# Designing a minibinder against a Hymenobacter STAS/SEC14 domain-containing protein

The surface our binder covers is a short strand with helices on either side, part of a STAS/SEC14 domain-containing protein from Hymenobacter. One flank is largely nonpolar, while the other mixes charged and aromatic side chains. The binder, a 91-residue miniprotein, meets this surface with its second and third helices. All structures and binding effects here are model predictions, and experiments might tell a different story.

Here is the target: MNHFSSPYLTIDYLAEPRILVGRWWRSVMPFELHRGYAALLNAAVSRRCRFWLVDLSTRAGGVDAADVQWMLSDFFPQLPARLKRPAYLAYLMAPHQLAGVLANPGIPALTYFDGRPYRIERFTTQADALEWLQHCRQQDARARRRKTAPQ

And here is the starting binder: SIDDFSADELEREIARLTKKLEEALRRAERAIRNSDGDGPSGIDLRSRARQIRQLLHVLAYALRRLKQNPGDSRVQALIRAILAAVREFLR

1. We begin with I43L, in the binder's second helix, where isoleucine rests against target H135. Evaluated for its effect on binding, the substitution is predicted to be neutral. Leucine meets the same histidine, so the two isomers seem interchangeable, and we keep the starting design.

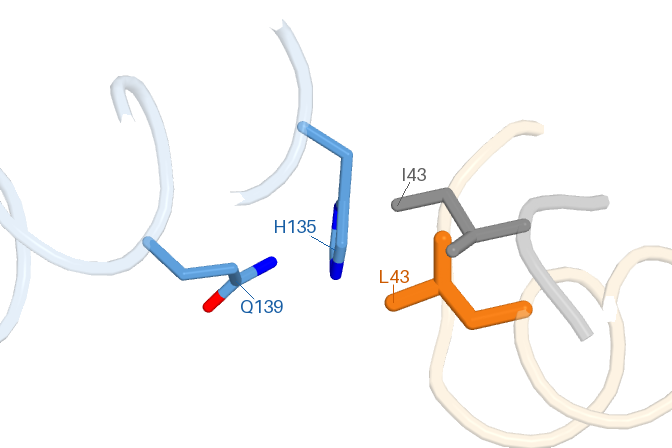
Binder substitution I43L appears with the old side chain in gray, the new one in orange, and target H135 and Q139 in blue. In every panel, a dashed line is a polar contact in that particular model; only those that persist from model to model count as bonds in the text.

2. R53A replaces a second-helix arginine that forms a salt bridge with target D128. In the model, this seems to hurt binding severely. Alanine makes no lasting contact, and binder H57 also loses its packing against target P95. The charge pair probably helps seat the whole helix, and R53 stays.

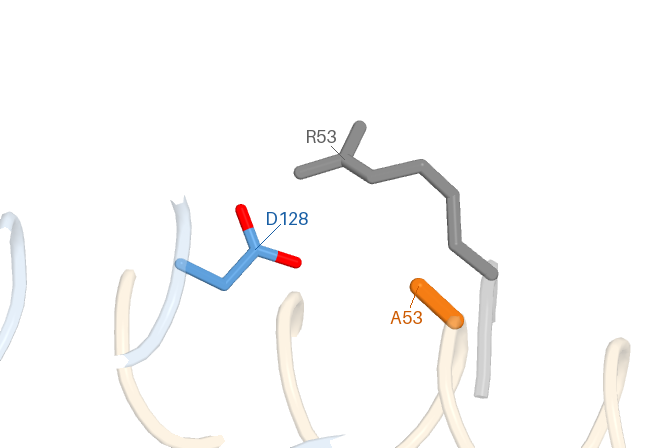
Binder substitution R53A is shown with target D128.

3. I82V trims a third-helix isoleucine that touches target A99. The binder carrying it is predicted to outperform the running best. Valine still touches A99, so the contacts alone do not explain the gain, though a smaller branched side chain may fit more comfortably. We carry I82V forward.

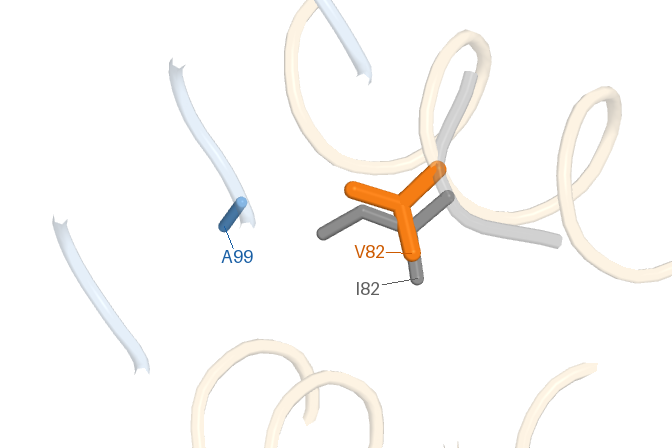
Binder substitution I82V is shown with target A99.

4. R50Y changes a second-helix arginine that pairs with target E121 and lies against F123 and D128. This candidate is expected to gain affinity. Tyrosine gives up the salt bridge but keeps the other two contacts, reaches target W132 and E131, and hydrogen-bonds to E131. Binder D38, I43 and R46 also pick up interactions with target R142, Q139 and H135, respectively. The benefit could come from the ring or from the neighborhood resettling without arginine. R50Y joins the running best.

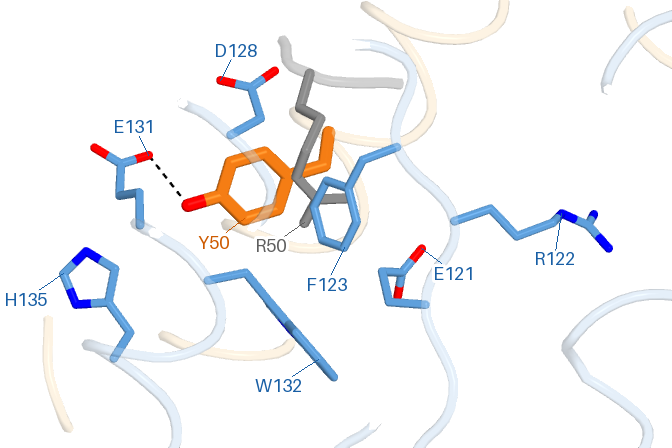
Binder substitution R50Y is shown among target E121, F123, D128, E131 and W132.

5. Next comes R46K+Q51Y+Q54L+A81F. In the second helix, R46 hydrogen-bonds to target H135, Q51 to target E121, and Q54 to the backbone of target R122; in the third, A81 touches target A103. Predicted engagement with the target fades. K46 and F81 keep their partners, but Y51 only grazes target L102, and L54 loses the backbone bond and its contact with target F123. Lost hydrogen bonds are a plausible cause, though we cannot blame any one substitution. We keep none of them.

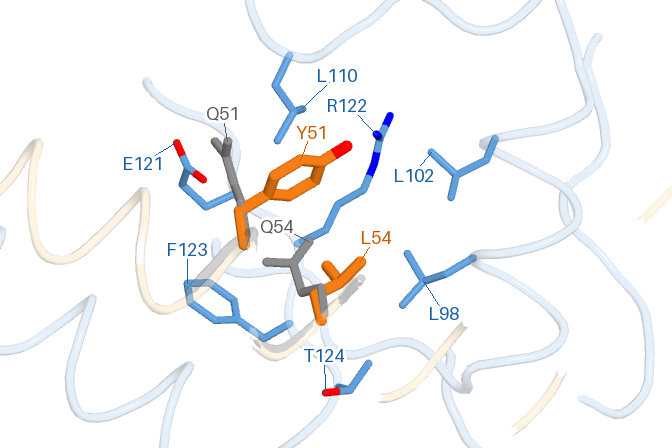
Binder substitutions Q54L and Q51Y are shown with target L98, L102 and E121 through T124.

6. Now take N34A+D44A+S47R+Q54N. First-helix N34 has no stable partner. In the second helix, D44 brushes target R119, S47 brushes target R119, E121 and W132, and Q54 lies against target L98 and the strand. Adding this set should make binding tighter, according to the model. A34 and A44 stay clear of the target, while R47 forms salt bridges with target D114 and E121. N54 retains the bond to the target R122 backbone and adds bonds to the backbone and side chain of T124. The shorter amide may suit the strand better, but the gain belongs to the set, and all four go forward.

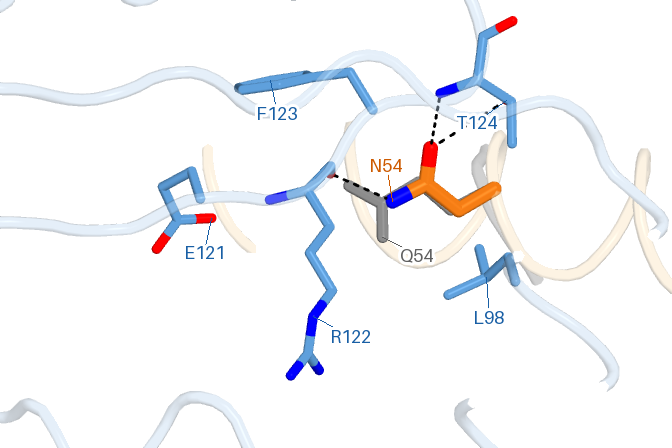
Binder substitution Q54N is shown with target L98 and E121 through T124.

7. Y50E replaces the tyrosine lying across target F123, D128, E131 and W132. The computed call on binding is neutral. Glutamate keeps F123 and D128 but puts negative charge near D128 and E131, and several neighboring contacts disappear. A new salt bridge from binder R46 to target E131 may compensate. We keep Y50, although its ring appears dispensable in this setting.

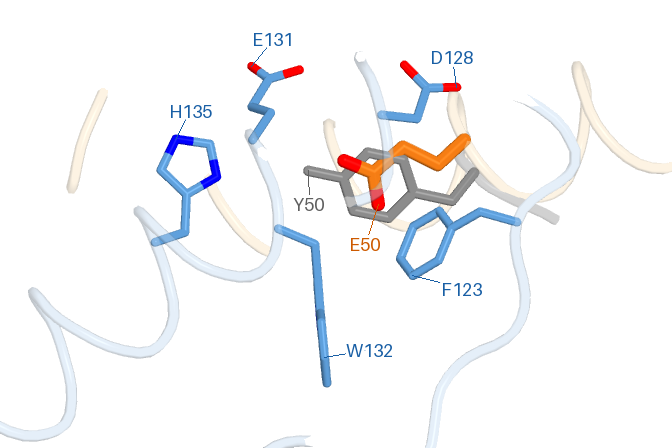
Binder substitution Y50E is shown among target F123, D128, E131, W132 and H135.

8. Y61W enlarges a second-helix ring that covers target P95, H96 and A99. This seems not to matter for predicted binding. Tryptophan covers the same residues, and binder V58 now reaches target P95. Tyrosine presumably supplies enough surface already, and it stays.

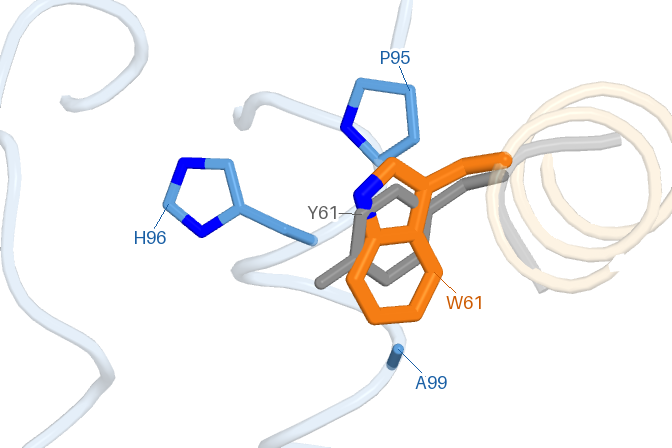
Binder substitution Y61W is shown with target P95, H96 and A99.

9. R46Q removes the charge from an arginine leaning on target H135. The resulting binder matches the running best in modelled binding. Glutamine leans there too, although binder D38 loses its hydrogen bond to that histidine. The contact apparently needs no positive charge, and the running best stands.

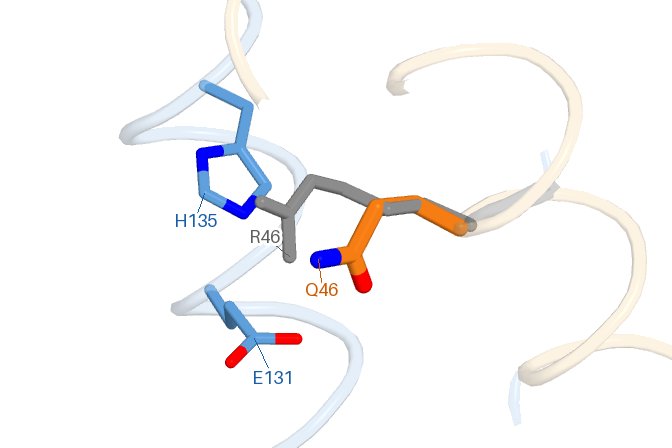
Binder substitution R46Q is shown with target E131 and H135.

10. S6N+D38G+A81K+A84H alters two loop positions and two in the third helix. Binder D38 bonds to target H135 and pairs with R142, A81 touches target A103, and S6 and A84 have no regular partners. The candidate is expected to keep the affinity of the running best. G38 bonds to target R142 through backbone, K81 still meets A103, and N6 and H84 remain unengaged, while binder L78 loses target A99. These positions look tolerant, unless opposing effects cancel. We leave the set behind.

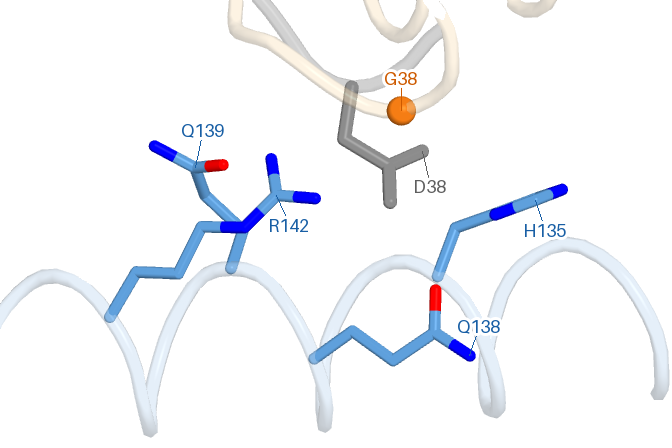
Binder substitution D38G is shown with target H135, Q138, Q139 and R142.

11. R46L puts a nonpolar side chain in place of the arginine against target H135. Modelled engagement likely remains steady. Leucine preserves the packing, and the bond from binder D38 to H135 again drops out. Simple contact with the histidine may be enough here. R46 stays.

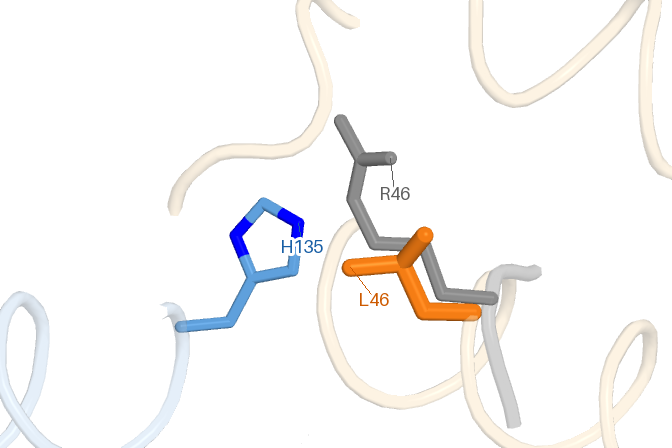
Binder substitution R46L is shown with target H135.

12. D38T changes only the loop aspartate that engages target H135 and R142. Adding it should leave predicted binding no different. Threonine trades both interactions for a backbone hydrogen bond to R142, suggesting that the loop's salt bridge contributes little overall. We retain D38.

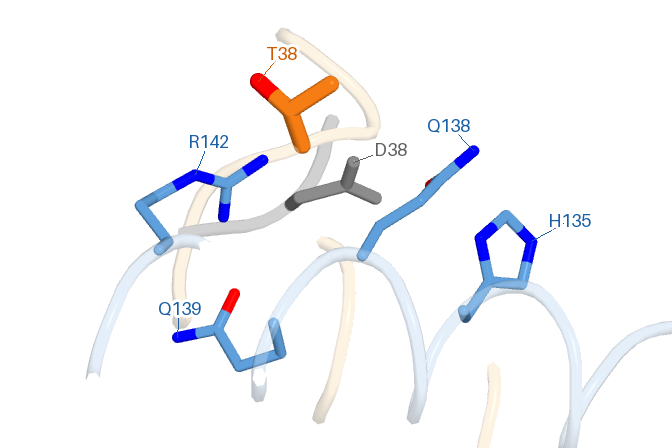
Binder substitution D38T is shown with target H135, Q138, Q139 and R142.

13. R47A removes the arginine bridging target D114 and E121. The predicted effect on binding is neutral, even though alanine holds no contact at all. Perhaps these charges are about as well satisfied by water. R47 remains, but its salt bridges are unlikely to explain the gain in candidate 6.

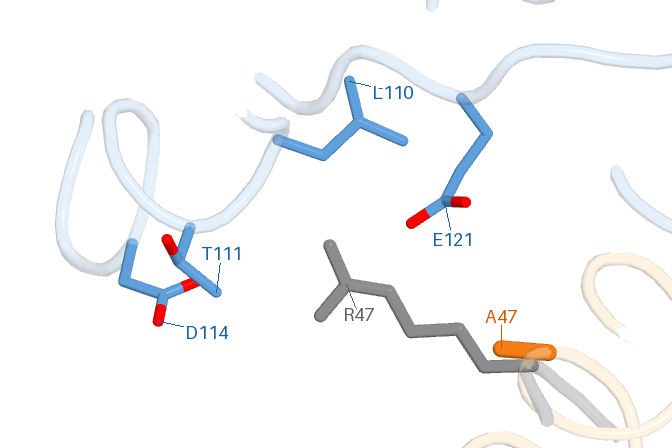
Binder substitution R47A is shown with target L110, T111, D114 and E121.

14. Consider I43A+N54D+Y61F+A85L. Binder I43 now touches target Q139, N54 bonds to the strand, Y61 covers the patch around target H96, and third-helix A85 meets target L102. The combination seems to hurt computed binding. F61 and L85 keep their partners, but A43 loses contact and D54 loses the bond to the target R122 backbone. Binder R53 also loses its packing against target D128. Any of these losses could contribute, and we drop the set.

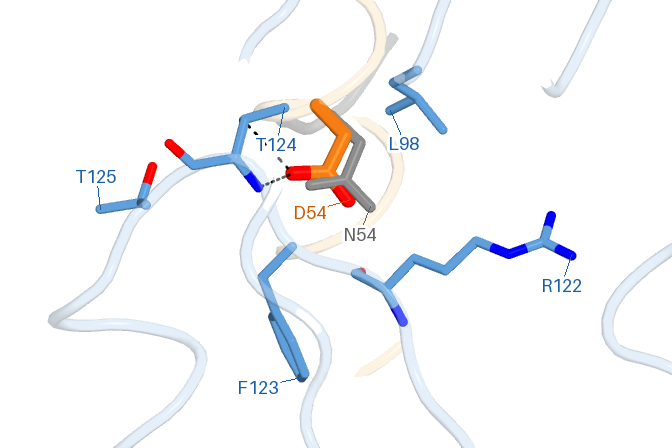
Binder substitution N54D is shown with target L98 and R122 through T125.

15. S6N+K19R+D38G+A85V changes loop S6 and first-helix K19, neither in steady contact, along with D38, which engages target H135 and R142, and A85, which meets target L102. This binder is predicted to match the running best. N6 and R19 stay unengaged, G38 merely skims target Q139 and R142, and V85 keeps L102. Again the loop's polar contacts look optional, and nothing is carried forward.

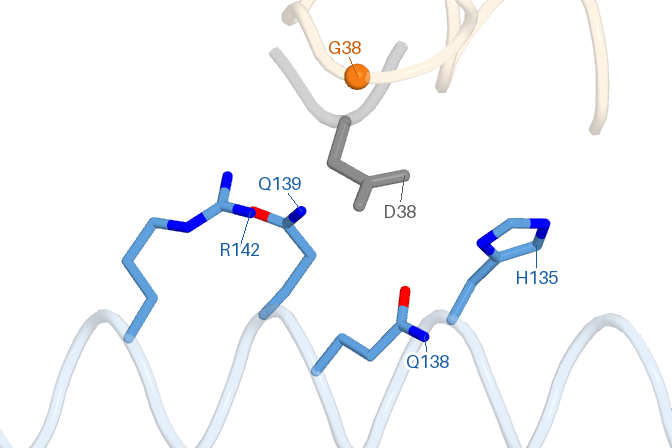
Binder substitution D38G is shown with target H135, Q138, Q139 and R142.

16. Y61F alone removes the hydroxyl from the ring over target P95, H96 and A99. The candidate is expected to retain the same affinity. Phenylalanine preserves those contacts, so the packing probably depends on the ring and has little use for the hydroxyl. Y61 stays.

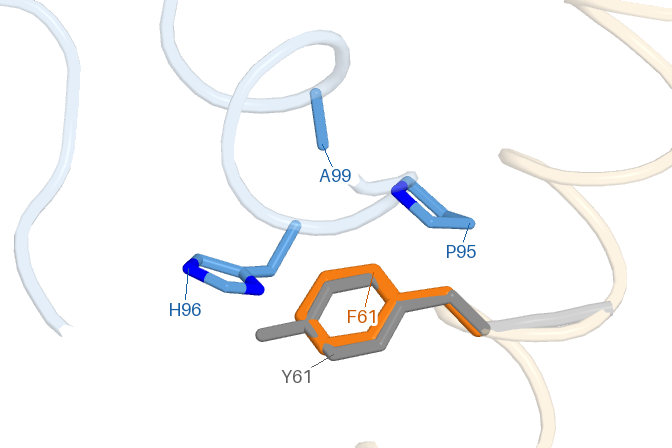
Binder substitution Y61F is shown with target P95, H96 and A99.

17. N54D alone replaces the amide that bonds to target R122 and T124 with a carboxylate. Predicted engagement fades. Aspartate keeps the packing and the T124 bonds but loses the bond to the R122 backbone. The likely reason is that asparagine can donate a hydrogen to a backbone carbonyl, whereas aspartate cannot and also brings charge into a packed site. This could account for the decline in candidate 14. We keep N54.

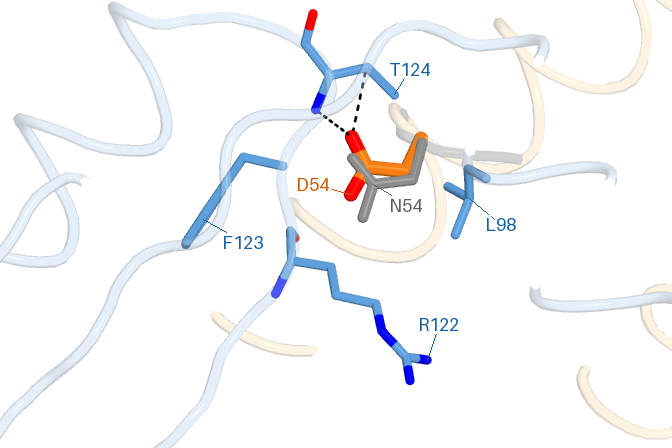
Binder substitution N54D is shown with target L98, R122, F123 and T124.

The overall best is candidate 6, which carries N34A+D44A+S47R+R50Y+Q54N+I82V. It is predicted to bind far better than the starting design, and its interface is modelled with confidence.

Here is its sequence: SIDDFSADELEREIARLTKKLEEALRRAERAIRASDGDGPSGIALRRRAYQIRNLLHVLAYALRRLKQNPGDSRVQALIRAVLAAVREFLR

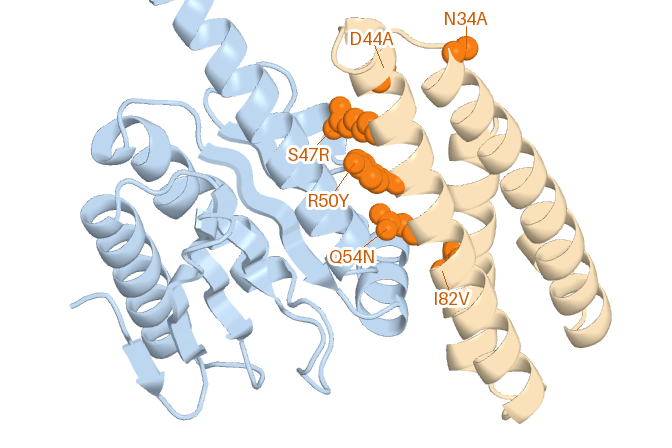
The final complex shows the target in pale blue and the binder in pale orange, with side chains that differ from the start as orange spheres.

So what does this target want? At the center, the predictions favor arginine at binder position 53, paired with target D128, and a neutral amide at 54 to hydrogen-bond with the strand. Asparagine fills that role in the best design, though its advantage over glutamine is never isolated. At binder position 50, they favor tyrosine over the original arginine, with glutamate doing about as well as tyrosine in the later design.

On the nonpolar flank, they favor valine over isoleucine at binder position 82, against target A99, and accept tyrosine, phenylalanine or tryptophan at 61. Binder H57, V58 and L78 also line the interface but are never varied. Binder positions 38, 43, 46 and 47 look forgiving, even where they form salt bridges. What the predictions advise against is cutting back binder R53 or taking the hydrogen-bond donor away from position 54.